Fitting a Helical Minibinder to a RelE/ParE Toxin

How can a helix cover greasy side chains while satisfying the hydroxyls and backbone groups scattered among them? That is the problem posed by this site on a type II toxin-antitoxin system RelE/ParE family toxin from Bacteroidota, where strands and a helix present a mixture of isoleucines, tyrosines and small polar residues.

Target sequence: MKFEIVELDEFSGVKASIYSVFIDDANTTLFDQFVQENETLYPDELGSILDRLEIIGHFTGAREHYFKLNEGTLGDGVCALYDSPDKKLRLYSIRYGSTCIVLGGGGNKNVRALQEDEKLKQENYLLRYISKKIT

Starting binder, 71 residues: QSTRELLLELLRLIRSLEESGDFSEKSLERAQEAFFNFIQSAEEDPSFSRKDRNEAVIQFLNFVIRFGDNQ

Predicted complex (target, then binder):
Amino acid sequence: MKFEIVELDEFSGVKASIYSVFIDDANTTLFDQFVQENETLYPDELGSILDRLEIIGHFTGAREHYFKLNEGTLGDGVCALYDSPDKKLRLYSIRYGSTCIVLGGGGNKNVRALQEDEKLKQENYLLRYISKKIT
Amino acid sequence: QSTRELLLELLRLIRSLEESGDFSEKSLERAQEAFFNFIQSAEEDPSFSRKDRNEAVIQFLNFVIRFGDNQ
């Protein structure tokens, strides 16, 4: 399976550029998969995440408090953007300062173990690998 | 060093590693350090071209992906 980094023009703006991972076999991005998987059951929660991405790209840049560090299972550099206020969905990401954000996969926090598949595990590993710290 | 100079150092390093096929851990660490220096400089330089920054981000991250595929 081959991956490419692509910019999400709809969210990128003067304050930040936002990127996702394109998956050749699926002919789509991880971000688009996340949207498709959640738009029917979690439309308000997804809307909250999309609104925050718009704010990040066009108005504020990526502020640290928008994100939570992952539970430590995916590595030091991977954080998560959650919907507000109930935090039912999570979208994994890597931040480079306030101006560059790479989006990975995501999903429903409460059914994580049942919804994870080999592709999501590979995609989370990819984000960890990309975020690897330099000592 | 200027943001432009850091960009050129990053791109030159990536090209050199790709041409030599040097996918060692030390090579990745060198590329990541160059990228972090560039990104920090670009964030502090509001006049630096967003287009050039985006191209650099895409080139670096795709290099890292190719690096992982060769491990």

All structures and changes in binding described here are computed, and none has been checked by experiment. Each step makes replacements in the reference, the best design so far. Replaced residues always belong to the binder: positions 28 to 43 lie on its second helix, and 50 to 69 on its third.

Step 1. Binder Glu43 hydrogen-bonds to target Ser98, Ile58 touches target Tyr19, and Ile65 meets target Phe3, Ile5 and Leu126. Are E43D, I58L and I65V a good or bad idea for binding? Prediction: a bad idea; binding drops. Asp43 bonds to target Thr99 instead, and Leu58 adds target Ile5, but Val65 loses Leu126. The shorter valine may leave that hydrophobic patch underfilled.

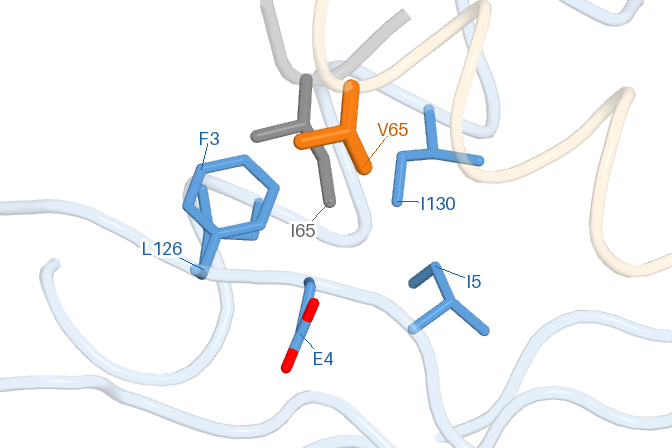
I65V beside target Phe3, Ile5 and Leu126, with the old side chain gray, the new one orange and target residues blue. Here and below, any dashes link polar atoms that lie close in one sampled model; the text counts only contacts that most of the models share.

Step 2. Binder Phe35 and Ile39 rest against target Tyr96, while Glu43 bonds to target Ser98. Can the F35L, I39V, E43Q variant out-bind the reference? Prediction: no, it falls far short. It cannot be placed reliably on the target. Shrinking two neighbors of Tyr96 at once may leave that ring poorly covered.

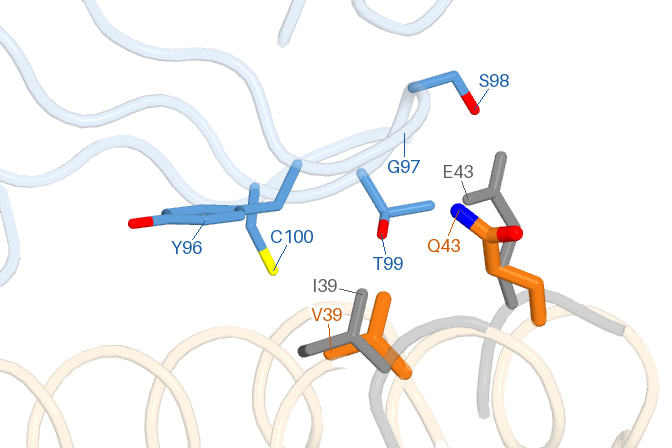
E43Q and I39V, overlaid on the earlier pose, near target Tyr96, Ser98 and Thr99.

Step 3. Binder Phe36 touches target Tyr96 and Ile134, Val57 touches target Tyr19, and Phe67 touches target Tyr129. Would binding suffer with F36L, V57L and F67Y? Prediction: yes, it would. The modelled arrangement is uncertain, so contacts cannot explain the loss.

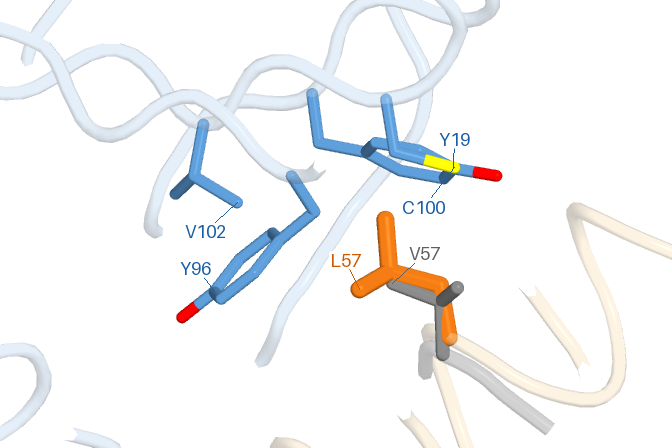
V57L among target Tyr19, Tyr96, Cys100 and Val102.

Step 4. Binder Leu28 lies against target Tyr129, Glu43 bonds to target Ser98, and Arg50 bonds to the backbone of target Gly13. Do L28F, E43D and R50A improve binding over the reference? Prediction: yes, greatly, and all three carry forward. Phe28 meets target Lys133, Asp43 bonds to target Thr99, and Ala50 makes no lasting contact. Binder Gln32 and Arg53 also gain hydrogen bonds, to the Lys133 backbone and Thr99 respectively. An aromatic ring against lysine's hydrocarbon stem may help, though no replacement can be credited alone.

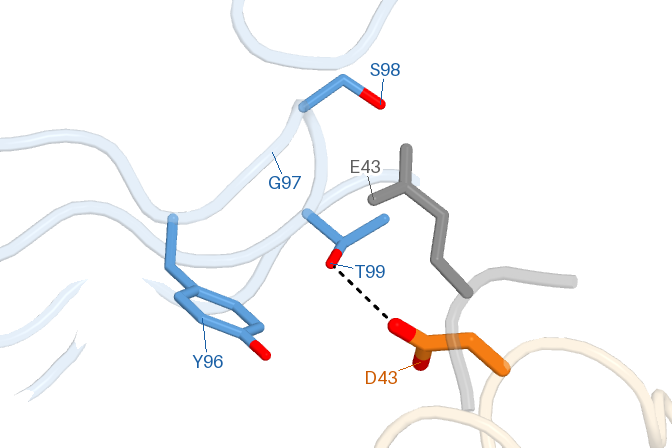
E43D beside target Tyr96, Ser98 and Thr99.

Step 5. Binder Asp43 bonds to target Thr99, Asn62 bonds to the backbone of target Ile5, and Ile65 touches target Ile5 and Ile130. Are D43S, N62Y and I65V a good or bad idea? Prediction: a bad idea; binding drops sharply. No dependable pose emerges. Tyrosine probably cannot reproduce the small amide's bond to the strand, and valine again shortens position 65.

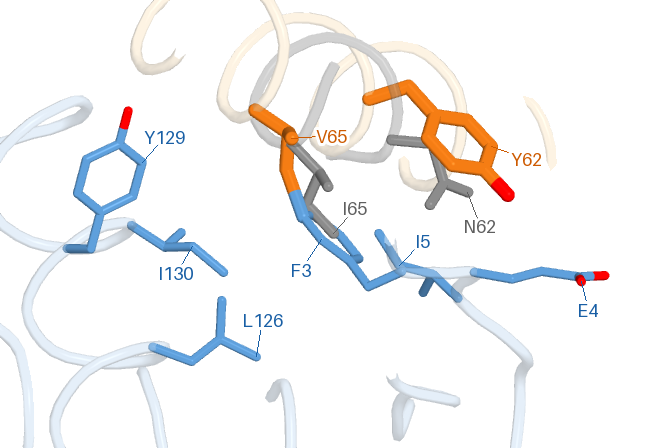
N62Y and I65V near target Phe3, Glu4, Ile5 and Ile130.

Step 6. Binder Phe36 touches target Tyr96, Arg53 bonds to target Ser17 and Thr99, and Asn54 bonds to target Glu7. Can the F36W, R53H, N54E variant beat the reference? Prediction: no, it falls well behind. Its placement is unresolved, but repulsion between the new glutamate and Glu7 is one plausible cost.

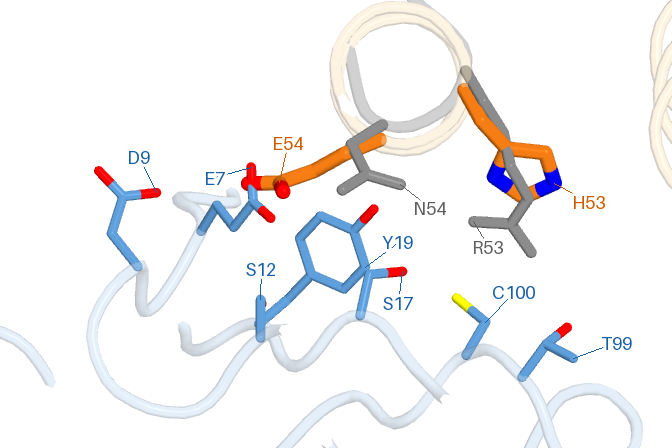
N54E and R53H, overlaid on the earlier pose, near target Glu7, Ser17 and Thr99.

Step 7. Binder Asp43 and Arg53 both bond to target Thr99, Arg53 also reaches target Ser17, and Ile58 touches target Tyr19. Would D43E, R53Q and I58Y harm binding? Prediction: yes, severely. Glu43 returns to target Ser98, Gln53 keeps Thr99, and Tyr58 bonds to the backbone of target Glu7. The binder shifts, however, and its Asn62 loses the backbone bond to target Ile5. The new bonds may come at the price of a poorer overall fit.

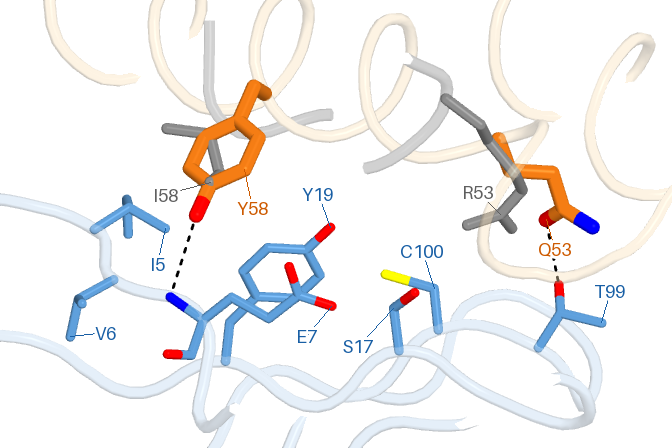
R53Q and I58Y near target Glu7, Ser17, Tyr19 and Thr99.

Step 8. Binder Ile39 touches target Tyr96, Arg53 bridges target Ser17 and Thr99, and Asn62 holds the backbone of target Ile5. Does the I39L, R53T, N62H version bind better? Prediction: no, binding declines steeply. With no trustworthy pose, the cause is conjecture: threonine lacks arginine's reach, and histidine has a different bonding geometry from asparagine.

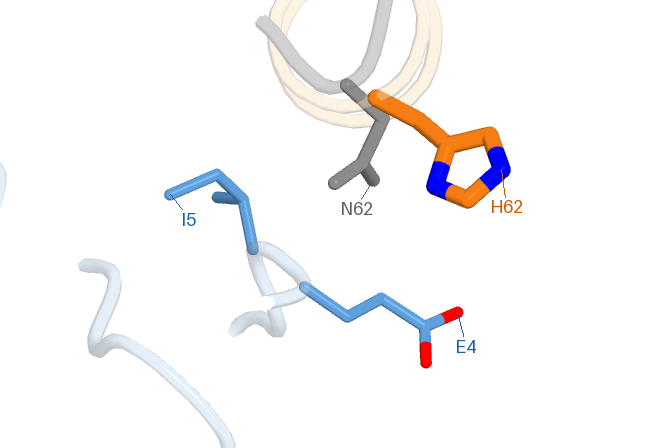
N62H, overlaid on the earlier pose, beside target Glu4 and Ile5.

Step 9. Binder Val57 touches target Tyr19, while Asp69 has no regular partner. Are V57F and D69E a good or bad idea? Prediction: a good idea; affinity rises, and both join the reference. In a shifted pose, Phe57 spans target Tyr96, Cys100 and Ile134, while Glu69 touches target Lys2 and bonds to the backbone of target Phe3. The ring may fill space between strands and helix, and the longer acid may suit the nearby positive charge. Either or both could account for the gain.

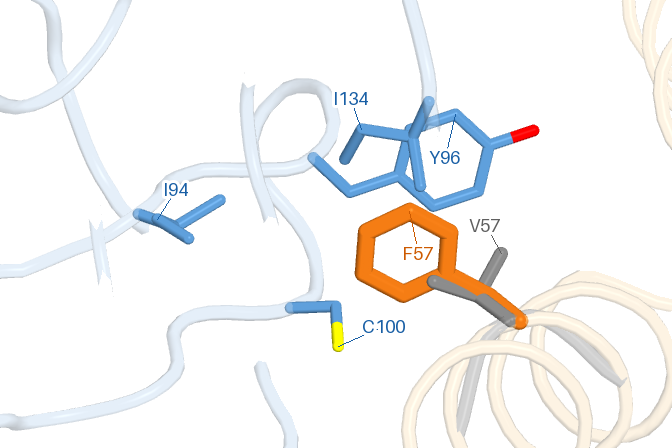
V57F near target Tyr96, Cys100 and Ile134, with the old binder overlaid on the new pose.

Step 10. Binder Ala50 only grazes target Thr99, as Phe67 does target Tyr129. Can the A50G, F67H variant out-bind the reference? Prediction: no, it falls far short. Neither new residue keeps a contact, and binder Val64 and Arg66 lose hydrogen bonds to target Tyr129 and Phe3 respectively. Glycine and histidine generally favor helices less than the residues they replace, so the third helix may be less firmly seated.

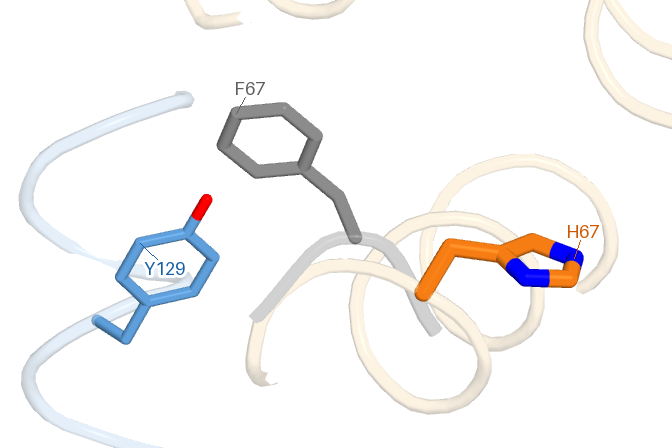
F67H beside target Tyr129.

Step 11. Binder Gln32 bonds to the backbone of target Lys133, Asp43 bonds to target Tyr96, and Ile58 touches target Ile5, Tyr19 and Cys100. Would binding suffer with Q32V, D43Y and I58R? Prediction: yes, heavily. The pose moves: Val32 merely brushes Lys133, Tyr43 bonds to the backbone of target Thr99, and Arg58 loses Cys100. Likely costs are valine's inability to form a side-chain hydrogen bond and arginine's charge in a hydrophobic setting.

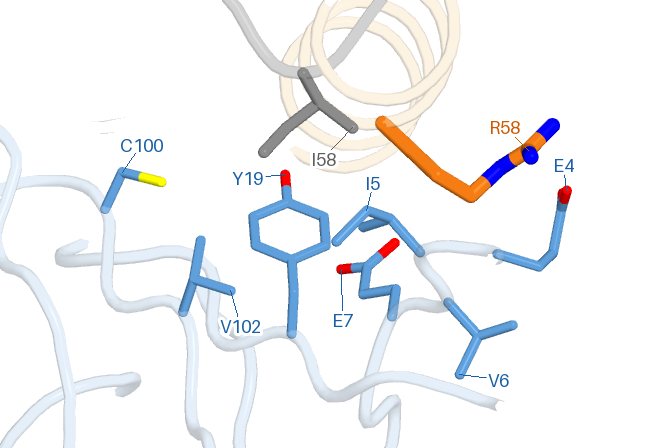
I58R among target Ile5, Tyr19 and Cys100.

Step 12. Binder Phe36 touches target Ile134, Phe57 spans target Tyr96, Cys100 and Ile134, and Arg66 bonds to the backbone of target Phe3. Do F36W, F57M and R66I improve binding? Prediction: no, it declines greatly. The variant finds no convincing position. Tryptophan may crowd the interface, methionine lacks a rigid flat face, and isoleucine cannot supply arginine's bond.

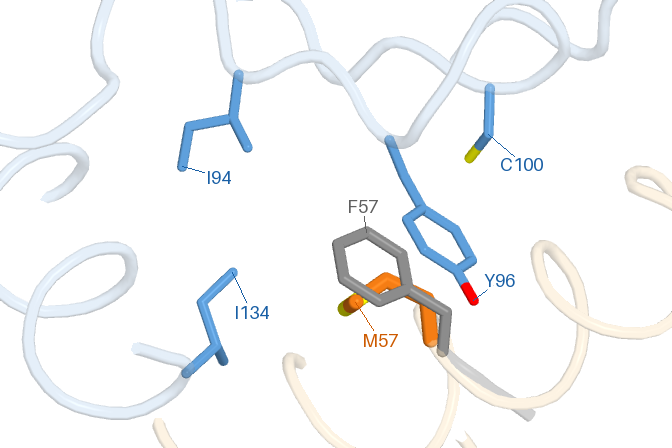
F57M, overlaid on the earlier pose, near target Tyr96, Cys100 and Ile134.

Step 13. Binder Asp43, Arg53 and Phe57 all contact target Tyr96, and Arg53 also bonds to target Thr99. Are D43E, R53F and F57Y a good or bad idea? Prediction: a bad idea; binding drops a long way. The new contacts are uncertain, but reshaping three neighbors of one tyrosine may disrupt their shared fit.

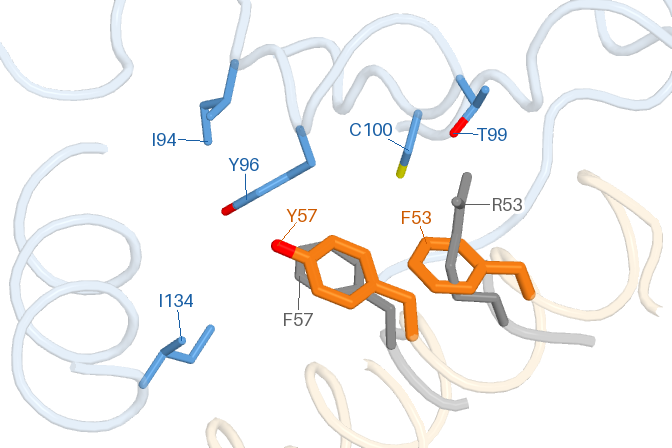
F57Y and R53F near target Tyr96, Thr99, Cys100 and Ile134.

Step 14. Binder Phe36 touches target Ile134, Asp43 bonds to target Tyr96, and Ile58 lies against target Ile5, Tyr19 and Cys100. Can the F36V, D43K, I58L variant beat the reference? Prediction: no, it trails by a wide margin. No reliable complex results. Losing the ring at 36 and reversing the charge at 43 are more drastic than exchanging isomers at 58, making them the likelier causes.

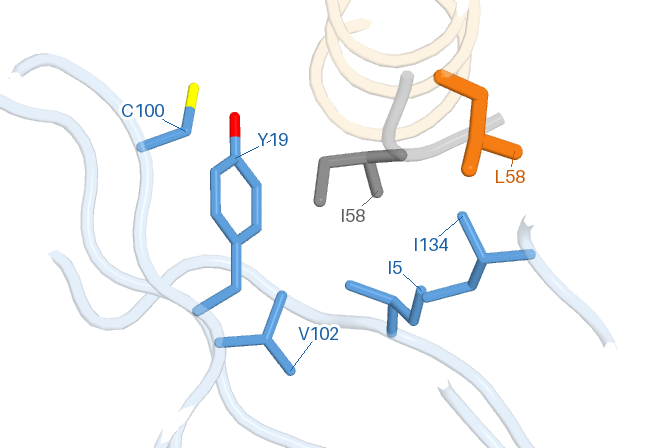
I58L among target Ile5, Tyr19, Cys100 and Val102.

Step 15. Binder Phe36 touches target Ile134, Arg53 contacts target Tyr96 and Thr99, and Val64 nestles among target Tyr129, Ile130 and Lys133. Would F36H, R53K and V64L harm binding? Prediction: no, it would hold about steady, and the reference stays. His36 has no stable partner, Lys53 skims Tyr96, and Leu64 keeps Lys133 and a backbone bond to Tyr129. Gains elsewhere, including binder Asn54 with target Ser17 and binder Ile65 with target Leu126, may offset the losses.

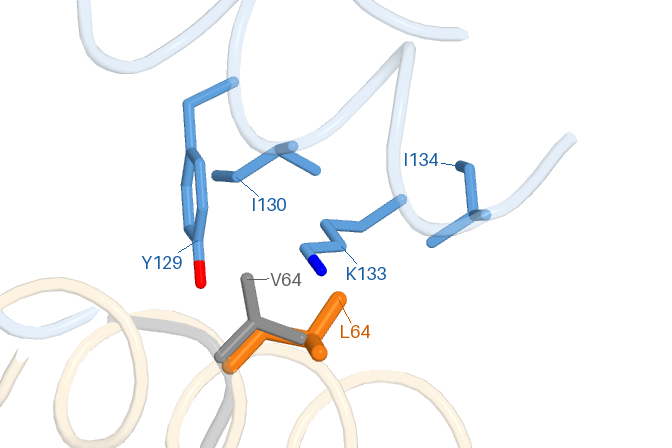
V64L beside target Tyr129, Ile130 and Lys133.

Step 16. Binder Phe36 touches target Ile134, Ile39 touches target Tyr96, and Ile58 meets target Ile5, Tyr19 and Cys100. Does the F36H, I39V, I58L version bind better? Prediction: yes, binding improves, and all three are kept. His36 hydrogen-bonds to Tyr96 and the backbone of target Thr135, Val39 retains Tyr96, and Leu58 trades Cys100 for target Val6. Histidine offers both a ring and polar nitrogens, which may suit a tyrosine neighbor. Each replacement has already appeared in a variant that made no gain, so context probably matters.

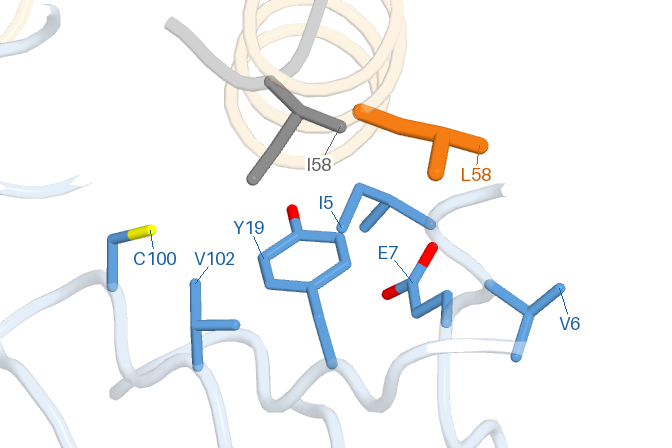
I58L among target Ile5, Val6 and Tyr19.

Step 17. Binder Phe35 touches target Tyr96, Asn54 bonds to target Gly13 and Ser17, and Val64 sits against target Tyr129, Ile130 and Lys133. Are F35M, N54T and V64K a good or bad idea? Prediction: a bad idea; binding drops sharply. The pose is in doubt, but threonine may break the polar network, and the new lysine may be repelled by Lys133.

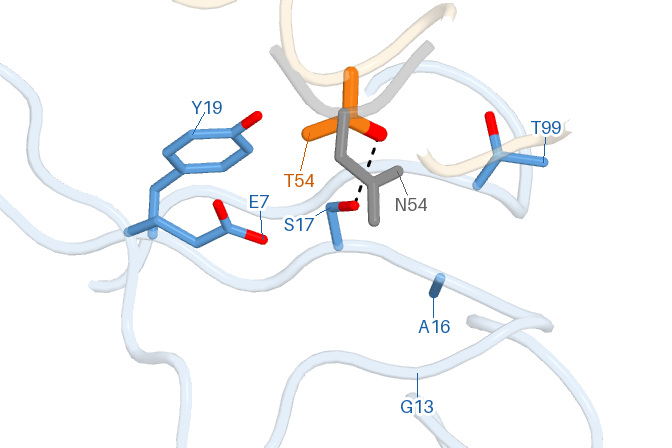
N54T near target Gly13, Ser17 and Tyr19.

The best design is that of step 16, carrying L28F, F36H, I39V, E43D, R50A, V57F, I58L and D69E. It is predicted to bind far better than the start, and its interface is modelled with confidence.

Final sequence: QSTRELLLELLRLIRSLEESGDFSEKSFERAQEAFHNFVQSADEDPSFSAKDRNEAFLQFLNFVIRFGENQ

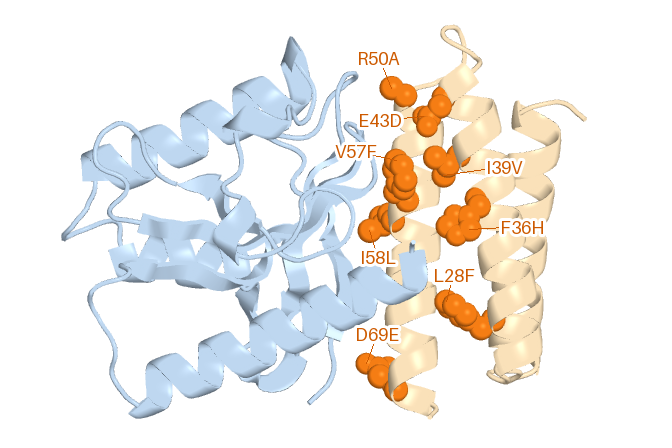
The final complex, with the target pale blue, the binder pale orange and side chains that differ from the start as orange spheres.

What does this target want? The predictions favor a hydrophobic stripe along the binder's third helix. Phe57 lies between target Tyr19 and Tyr96, aliphatic Leu58, Leu61 and Ile65 surround target Ile5, and Val64 meets target Tyr129 and Ile130. On the second helix, they favor Phe35, His36 and Val39 around target Tyr96, with Phe28 against target Lys133. Around this core they favor polar side chains that reach the target's backbone: binder Gln32, His36, Arg53, Asn54 and Asn62.

The predictions disfavor variants with positive charge at binder positions 43, 58 or 64, an acid at 54, a ring at 62, valine at 65, glycine at 50, or tryptophan or an aliphatic residue at 36. Because every replacement comes in combination with others, each of these preferences remains an inference.